# Side-chain replacements in an antibody Fv against a Rhodococcus STAS domain protein

Target, a STAS domain-containing protein from Rhodococcus: MESYTPSYAVLRLAGELDMGQRVELVHALDRLLLVGTDIHVDLSGVTFMSSGVANAVVDAAGRGNNRIRLFAPTRAVSMIFQALGASELIAGDATSTADALGA

Starting Fv, with heavy chain (HC) and light chain (LC) each numbered sequentially: VH: QVQLKQSGPGLVQPSQSLSITCTVSGFSLTEYFVHWVRQSPGKGLEWLGVILNNGNTLYNTPFTSRLSINKDNSKSQVFFKMNSLQSNDTAIYYCARSNVFKKDAEDYWGQGTLVTVSA VL: DILLTQSPVILSVSPGERVSFSCRASQSVSSHLHWYQQRTNGSPRLLIKYASTLMDGIPSRFSGSGSGTDFTLSINSVESEDIADYYCQQEYQQNATFGAGTKLELK

The two are predicted to dock like this:
């Protein structure tokens, strides 16, 4: 059987992410971290993210040893990560991130 | 209780710099963001930039090269500086607070500072 | 940048009438659309955040609706204190933008 391991996994998030979505998000990130590939998180559909959810993403990135990268954040989400001192997780600026993903 | 008080109006000659101080009370600069917005007859309301609770700044793209926002948390003061003013920079300049962690927009604004750039 | 087009430029109404303000975005801003009131010689005052959330201290005669590209601010019974300019603002993109405003005046 021939199968291809992707060079990275893509996790697409959408909507407003508050504490009601934190557990599901953490489980999804942890499951993808077990695969061992780089994880690209597409934030283009995320309109809001609570500090608890954003911190959970930062914590998961720490466990993934820099394999988690964030792409195409909206204004609010970008500001949240900037305010947490975690802007290094964001792949380039909004324009560069969109170009990198081919969005 | 929440107040943002801006330093008074200014007359600025072309190519000079503008400095405005926004002094806040009723909230902490370690918890809130402060935006700067100007209002002119030609372009209406324009968002200029923001200083975040941790001191990081984001600027509207055309202003990146000449705008600097700083703060002193212990004095509850935000400092707006813009260089190389020209006549089309004549406007009323506002500071306003927000908190994206609370899904807030700019809920409280300063009184505005009229800046006139002489011809 | 996202262009916000407000219409009409001027609304002339009698006290007690219902009035609606239109704001159209050149592309979707989801629900990241806010409404401000500005009285003569005053600073902008936030009325509605995120399309429909009425701010504390704002009279219940004000309401907001819409999402995506088409947004409406309504006053169900205009009072004389409502005479002002009204602006929409999007904060969906990094460079936030404002509409050009609608002036509300009494007949």
């Amino acid at each position: 059987m021939e199968s291809y391991t992707p060079s990275y996994a893509v996790l697409r998030l959408a909507g407003e992410l508050d504490m009601g979505q934190r557990v599901e998000l953490v489980h999804a990130l942890d499951r993808l971290l077990l695969v061992g590939t780089d994880i690209h998180v597409d934030l283009s559909g995320v309109t809001f993210m609570s500090s608890g959810v954003a911190n959970a993403v930062v914590d998961a990135a720490g466990r993934g040893n820099n394999r988690i990268r964030l792409f195409a954040p909206t204004r609010a989400v970008s500001m949240i990560f900037q305010a947490l001192g975690a802007s290094e997780l964001i792949a380039g600026d909004a324009t560069s991130t969109a170009d990198a993903l081919g969005a | 209780q929440v107040q943002l008080k801006q330093s008074g109006p200014g007359l600025v000659q072309p190519s000079q710099s503008l400095s405005i101080t926004c002094t806040v009370s009723g909230f902490s600069l370690t918890e809130y963001f402060v935006h700067w917005v100007r209002q002119s007859p030609g372009k209406g309301l324009e968002w200029l930039g923001v200083i975040l609770n941790n001191g990081n700044t984001l600027y509207n793209t055309p202003f990146t090269s000449r705008l600097s926002i700083n703060k002193d948390n212990s004095k509850s003061q935000v400092f707006f500086k813009m260089n190389s003013l020209q006549s089309n920079d004549t406007a009323i300049y506002y500071c306003a607070r927000s908190n994206v962690f609370k899904k807030d927009a700019e809920d409280y604004w300063g009184q505005g500072t009229l800046v006139t750039v002489s011809a | 940048d996202i262009l916000l087009t407000q219409s009409p430029v001027i609304l002339s109404v009698s006290p007690g009438e219902r009035v609606s303000f239109s704001c159209r975005a050149s592309q979707s801003v989801s629900s990241h659309l806010h409404w401000y009131q500005q009285r003569t010689n005053g600073s902008p005052r936030l009325l509605i955040k995120y399309a429909s959330t009425l701010m504390d201290g704002i009279p219940s005669r004000f309401s907001g609706s819409g999402s995506g590209t088409d947004f409406t601010l309504s006053i169900n019974s205009v009072e004389s204190e409502d005479i002002a300019d009204y602006y929409c603002q999007q904060e969906y993109q990094q460079n936030a933008t404002f509409g050009a405003g609608t002036k509300l005046e009494l007949k």

All structures and binding effects described here are computational predictions, not measurements.

## 1. HC V100L

HC V100, in CDR-H3, packs against target M79 and I80. With leucine in its place, the Fv is expected to be a weaker binder. Its placement on the target becomes uncertain, so new contacts cannot be assigned. Both residues are nonpolar, which suggests that leucine's extra length or different branching fits poorly. The starting Fv remains the working design.

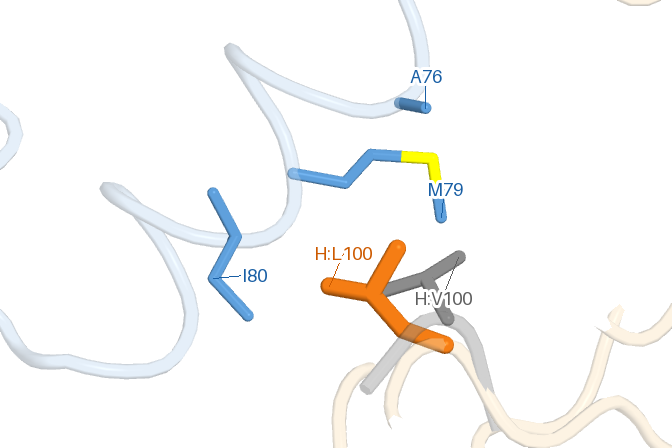
HC V100L beside target A76, M79 and I80, with the old side chain in gray, the new one in orange and target residues in blue. Each close-up shows one of several predicted models, with close polar atoms joined by dashes; the text follows the consensus of the predictions, so the two can differ.

## 2. HC F33Y

This replacement adds a hydroxyl to HC F33, a CDR-H1 ring that rests on target M79 and A83. The result is a large predicted loss, and it is not kept. No reliable binding geometry emerges. The hydroxyl may crowd this nonpolar patch or be buried without a hydrogen-bond partner.

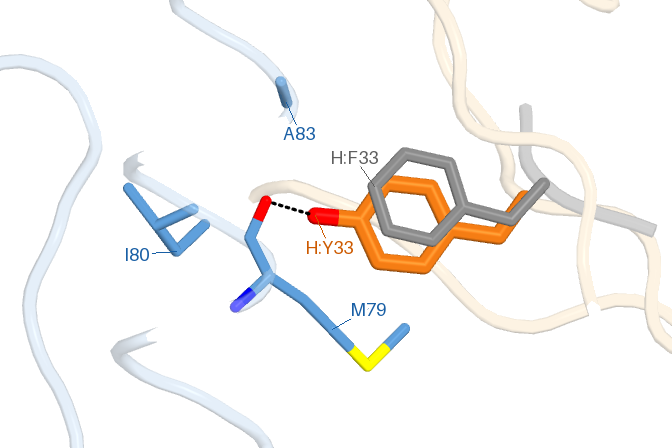
HC F33Y with target M79, I80 and A83.

## 3. HC L52W, HC F101L, LC H32G and LC A96Q

HC L52 in CDR-H2 lies against target Q82 and A83, and HC F101 in CDR-H3 covers target S51, I80, A83 and L84. LC H32 in CDR-L1 packs on target T47 and hydrogen-bonds to its backbone, while LC A96 in CDR-L3 only grazes target R75.

Replacing all four is predicted to diminish binding sharply, and the set is dropped. The complex is too uncertain to interpret. Added bulk at HC 52 and LC 96, or lost packing at HC 101 and LC 32, could each contribute.

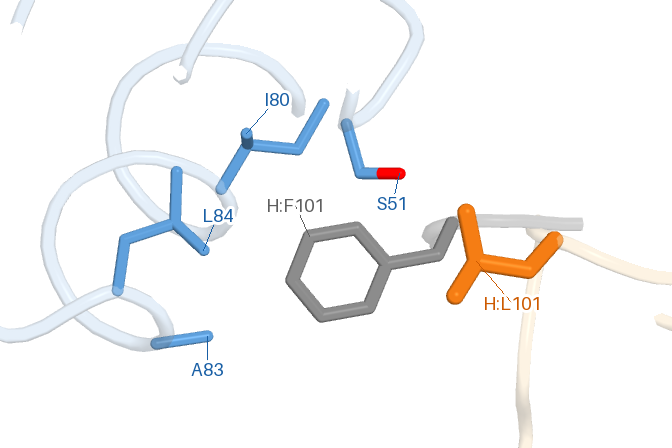
HC F101L, overlaid on the earlier design's pose, with target S51, I80, A83 and L84.

## 4. HC F101L

Here leucine alone replaces the HC F101 ring that spans target S51, I80, A83 and L84. This design is predicted to bind far worse and is discarded. It has no dependable placement on the target. A smaller aliphatic side chain probably cannot cover the same broad surface, and this replacement could by itself explain the loss in design 3.

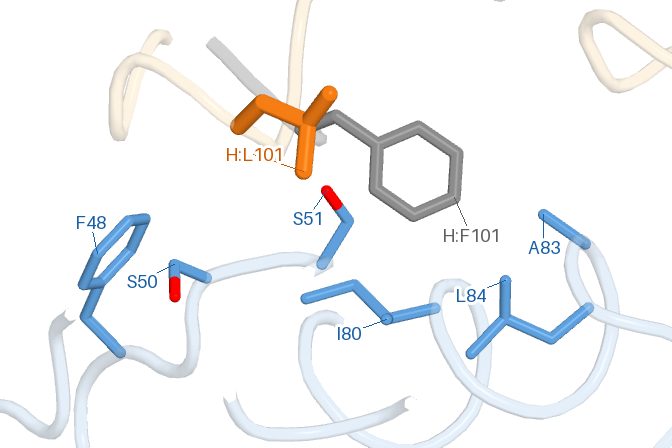
HC F101L with target F48, S50, S51, I80, A83 and L84.

## 5. HC L52Y

Tyrosine replaces HC L52, which contacts target Q82 and A83. The modelled interface deteriorates severely, so leucine stays. The Fv's position is again unresolved. A rigid aromatic ring may be too large where CDR-H2 approaches the target helix, a reading consistent with the tryptophan in design 3.

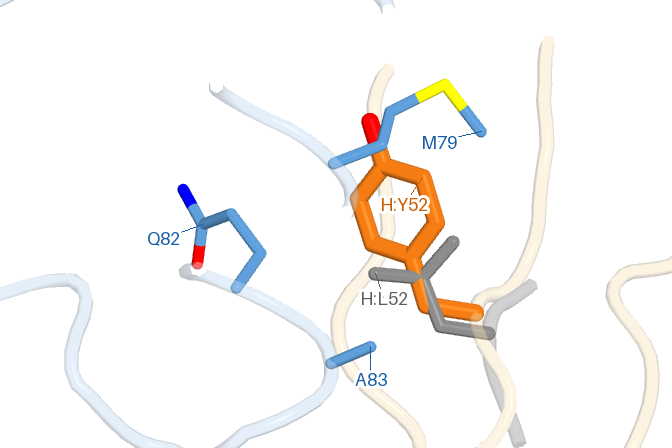
HC L52Y, superimposed on the earlier design's pose, with target M79, Q82 and A83.

## 6. HC V50L

HC V50, in CDR-H2, packs against target M79. Lengthening it to leucine gives a predicted loss, and the working design is unchanged. HC L50 still meets target M79 and HC K103 gains packing on target E16, but HC N56 loses its hydrogen bond to the backbone of target Q82. The extra bulk may nudge CDR-H2 away from the helix.

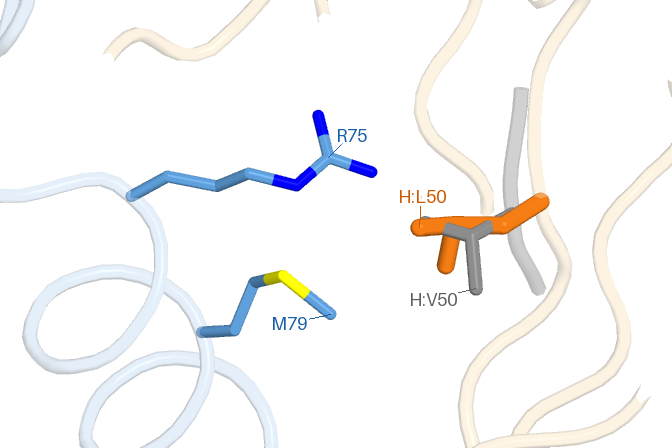
HC V50L with target R75 and M79.

## 7. HC L52Y, HC N53S, LC S30R and LC E91Q

HC L52 packs on target Q82 and A83, and neighbouring HC N53 brushes target A83. LC S30 in CDR-L1 makes marginal contact with target T47, and LC E91 in CDR-L3 forms a salt bridge with target R75.

The combination is expected to be a much weaker binder and is not retained. Its contacts cannot be read reliably. HC L52Y alone gives a large predicted loss, so the result says little about the other replacements, including removal of the LC E91 charge.

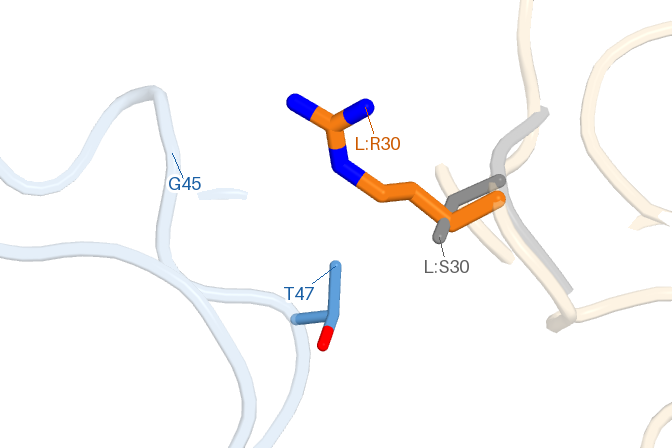
LC S30R, overlaid on the earlier design's pose, with target G45 and T47.

## 8. HC F33L

Leucine replaces the HC F33 ring over target M79 and A83. The design is predicted to bind worse and is set aside. HC L33 scarcely reaches target M79 and no longer packs on target A83, while HC V100 also loses its packing on target M79. Leucine preserves the nonpolar character but apparently fills too little of the space.

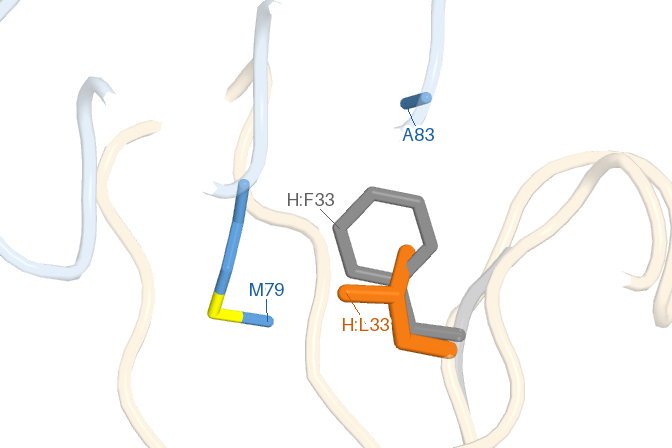
HC F33L with target M79 and A83.

## 9. LC N95T

LC N95, in CDR-L3, has only glancing contact with target R75. Threonine leaves predicted binding essentially unchanged and is not adopted. LC T95 makes the same marginal contact, suggesting that neither small polar side chain contributes much.

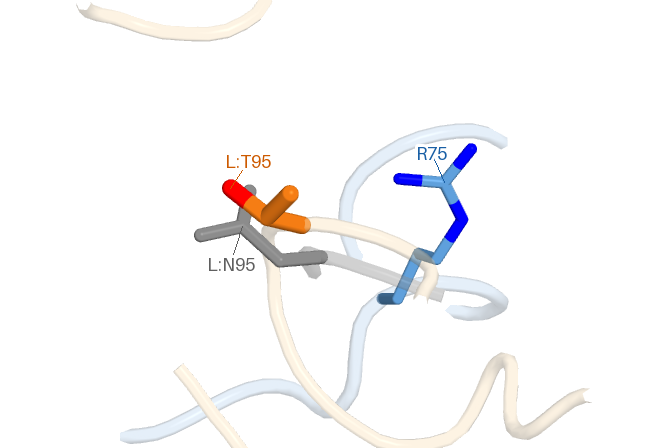
LC N95T with target R75.

## 10. HC N53D

This replacement puts a negative charge at HC N53, which lightly contacts target A83. It is predicted to diminish binding, and asparagine is retained. The model no longer places the Fv with certainty. So slight an original contact does not explain the loss, though the charge might disturb CDR-H2.

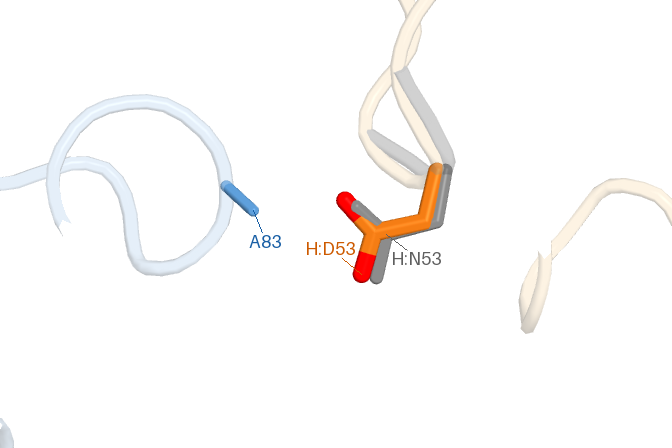
HC N53D, superimposed on the earlier design's pose, with target A83.

## 11. HC F33K

A flexible, charged lysine replaces HC F33 against target M79 and A83. The predicted loss is large, and the starting Fv remains the working design. No well-defined complex results. Burying a charge on this patch is probably costly. With the tyrosine and leucine results, this points to a need for a large, wholly nonpolar side chain.

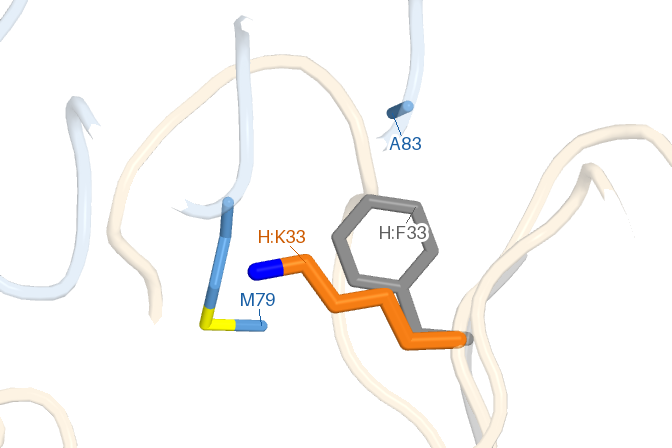
HC F33K, overlaid on the earlier design's pose, with target M79 and A83.

## 12. LC H32M

Methionine replaces LC H32, which packs on target T47 and hydrogen-bonds to its backbone. The modelled interface improves, and this becomes the working design.

LC M32 keeps the packing but gives up the hydrogen bond, and the Fv shifts on the target. HC H35 gains a hydrogen bond to target R75. HC L52 and HC L58 now pack on target M79, while HC V50 loses that contact. The flexible methionine may let the heavy chain settle more favorably.

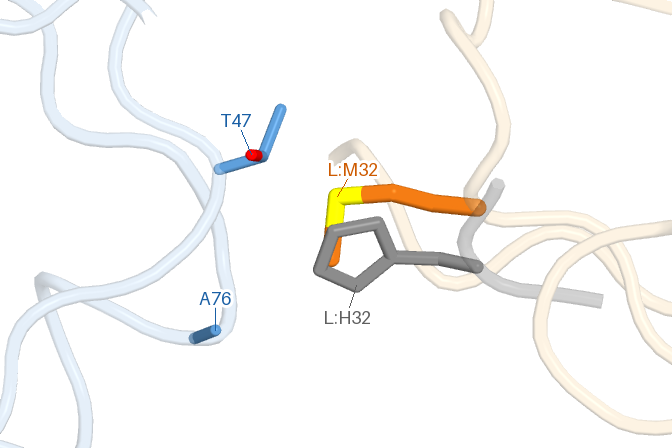
LC H32M with target T47 and A76.

## 13. HC V100I, HC F101M, HC K102E and LC E91D

In the working design, HC V100 packs on target A76, M79 and I80, and HC F101 on target S51, I80, A83 and L84. HC K102, also in CDR-H3, has no consistent target contact. LC E91 packs against target R75 and forms a salt bridge with it.

Together these replacements are predicted to bind far worse, and none is carried forward. HC I100 loses target I80, HC M101 retains only target S51 and L84, and HC E102 grazes target F48. LC D91 preserves the salt bridge, and packing on target M79 passes from HC L52 to HC V50. Reduced coverage of target I80 and A83 is a plausible cause, although no replacement is isolated.

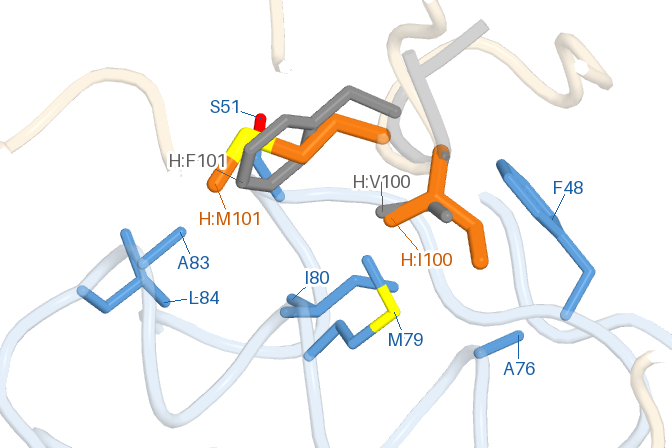
HC F101M and HC V100I with target F48, S51, A76, M79, I80, A83 and L84.

## 14. LC S31Y

LC S31, in CDR-L1, makes no persistent contact with the target. Tyrosine here is predicted to boost binding and joins LC M32 in the working design. LC Y31 packs against target E16 and T47 and hydrogen-bonds to both. The longer side chain appears to bridge a gap that serine cannot, bringing a ring and a hydroxyl to polar loop residues.

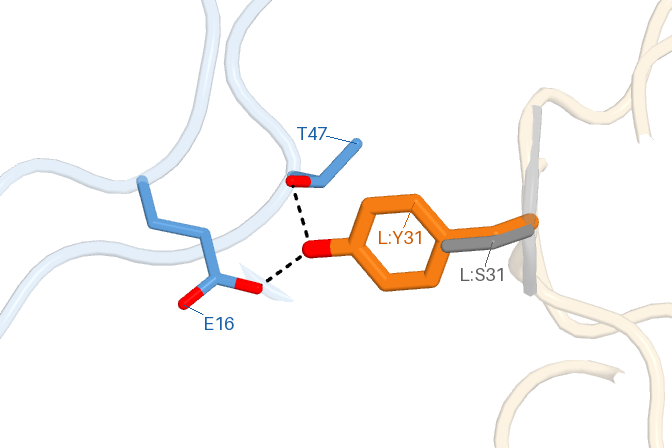
LC S31Y with target E16 and T47.

## 15. HC L52V

Valine shortens HC L52, which now packs on target M79, Q82 and A83. The design is expected to be a weaker binder and is not kept. HC V52 holds target Q82 and A83 but loses target M79, and HC N56 gains packing on target Q82. The salt bridge to target R75 passes from LC E91 to HC E106. Thinner packing around target M79 may account for the loss.

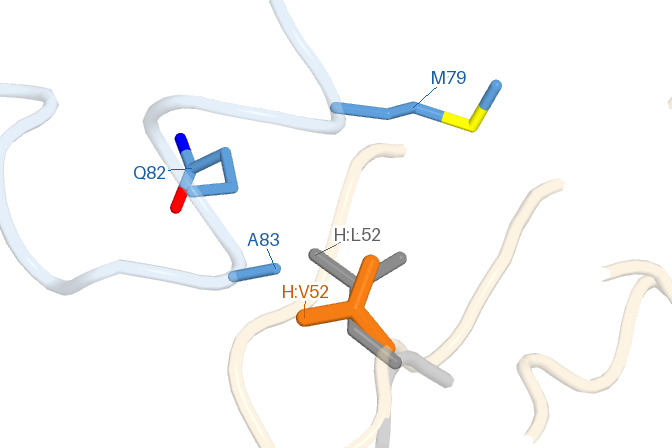
HC L52V with target M79, Q82 and A83.

## 16. HC L52V, LC S30L, LC E91Y and LC Q94V

HC L52 contacts target M79, Q82 and A83, and LC S30 skims target T47. LC E91 packs on target R75 and pairs with its charge, while LC Q94 in CDR-L3 hydrogen-bonds to that arginine through its own backbone.

The combination yields a predicted gain, and all four replacements enter the working design. LC Y91 exchanges the salt bridge for packing on both target R75 and M79. LC L30 packs on target G45, and LC V94 keeps the backbone hydrogen bond. HC V52 again loses target M79, but HC H35 and HC V50 now pack there, and HC N56 packs on target Q82.

Because HC L52V alone gives a predicted loss, the light-chain replacements appear to compensate, perhaps by enclosing target M79 in another way. Their individual contributions are unresolved.

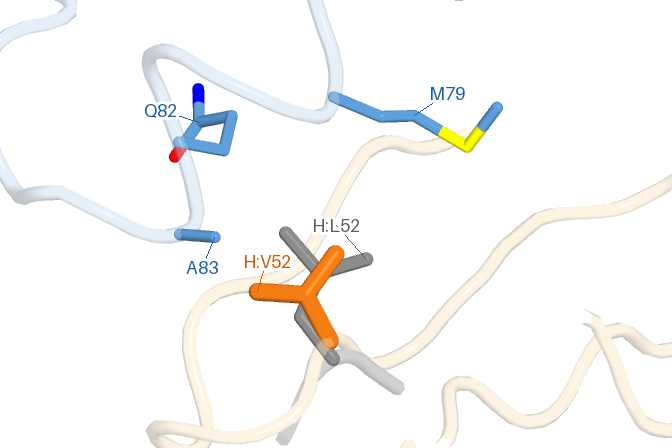
HC L52V with target M79, Q82 and A83.

## 17. HC F33L, HC N54D, HC F101L and LC V94A

HC F33 packs on target M79 and A83, and HC F101 on target S51, I80 and A83. HC N54 in CDR-H2 rests on target A83 and hydrogen-bonds to the backbone of target Q82 and A83. LC V94 makes its backbone hydrogen bond to target R75.

With these four replaced, the modelled interface deteriorates greatly, and the working design stands. HC L33 keeps only target M79, HC L101 just grazes target F48 and S51, and HC L58 loses target S78, M79 and Q82. HC D54 loses the hydrogen bonds, probably because aspartate cannot donate to backbone carbonyls. LC A94 retains its backbone bond. Both leucine replacements give predicted losses on their own, so the cost of the aspartate is unknown.

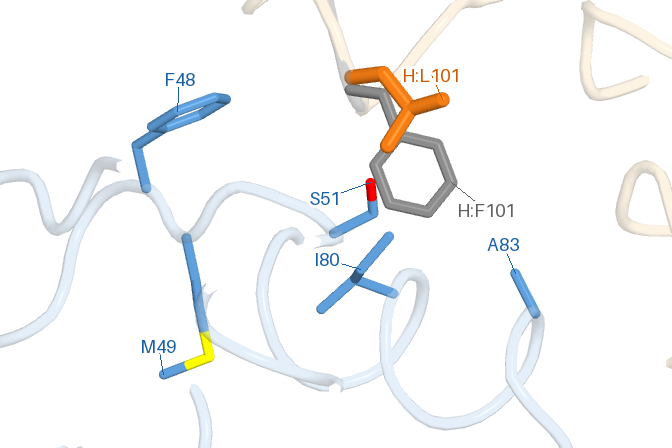
HC F101L with target F48, M49, S51, I80 and A83.

## 18. HC N53Y, HC N56L, HC T57S and HC F101S

In CDR-H2, HC N53 brushes target A83 and HC T57 brushes target Q82, while HC N56 packs on target Q82 and hydrogen-bonds to its backbone. HC F101 covers target S51, I80 and A83.

This design is expected to be a far weaker binder and is dropped. The Fv repositions, with HC Y53 packing on target F48 and I80 and hydrogen-bonding to the backbone of target M49. HC L56 moves onto target A83 and L84, HC S57 has no stable contact, and HC S101 only skims target T47. Packing is also lost between HC L58 and target S78, HC V100 and target M79, and LC L30 and target G45. The new contacts apparently cannot offset these losses and the missing ring, though the replacements cannot be separated.

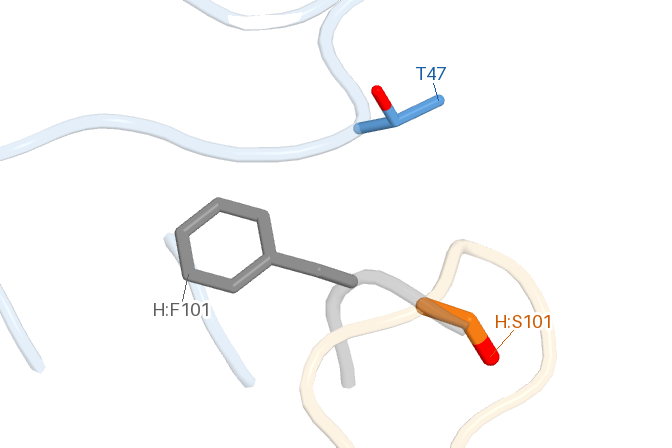
HC F101S, with the old binder overlaid on the new pose, beside target T47.

## Final design and target preferences

Design 16 is the best overall and is predicted to bind far better than the starting Fv, with a confidently modelled interface. It carries HC L52V and LC S30L, S31Y, H32M, E91Y and Q94V.

Final sequence: VH: QVQLKQSGPGLVQPSQSLSITCTVSGFSLTEYFVHWVRQSPGKGLEWLGVIVNNGNTLYNTPFTSRLSINKDNSKSQVFFKMNSLQSNDTAIYYCARSNVFKKDAEDYWGQGTLVTVSA VL: DILLTQSPVILSVSPGERVSFSCRASQSVLYMLHWYQQRTNGSPRLLIKYASTLMDGIPSRFSGSGSGTDFTLSINSVESEDIADYYCQQYYQVNATFGAGTKLELK

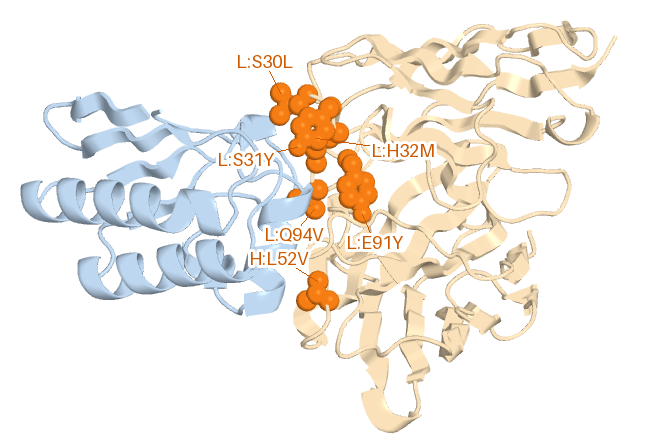
The final complex, with the target in pale blue, the binder in pale orange and side chains that differ from the start as orange spheres.

The predictions favor close nonpolar packing on the helical patch formed by target M79, I80 and A83. Phenylalanine is preferred at HC 33 and HC 101, and compact valine at HC 50 and HC 100. HC 52 suits an aliphatic residue, with valine favored only alongside the light-chain replacements of design 16. The asparagines at HC 54 and HC 56 supply hydrogen bonds to the backbone around target Q82, although neither is tested alone.

In the final model, target R75 is held by a salt bridge from HC E106, hydrogen bonds from HC H35 and the CDR-L3 backbone, and packing from HC W47, LC Y91 and LC A96. An acid at LC 91 is therefore dispensable in this setting. At target E16 and T47, the predictions favor a side chain that can both pack and hydrogen-bond, as LC Y31 does, with methionine at LC 32 beside it and HC K103 pairing with the glutamate.

They disfavor shrinking either phenylalanine, adding a hydroxyl or charge at HC 33, placing an aromatic ring at HC 52 or an acid at HC 53, and lengthening HC 50 or HC 100 to leucine.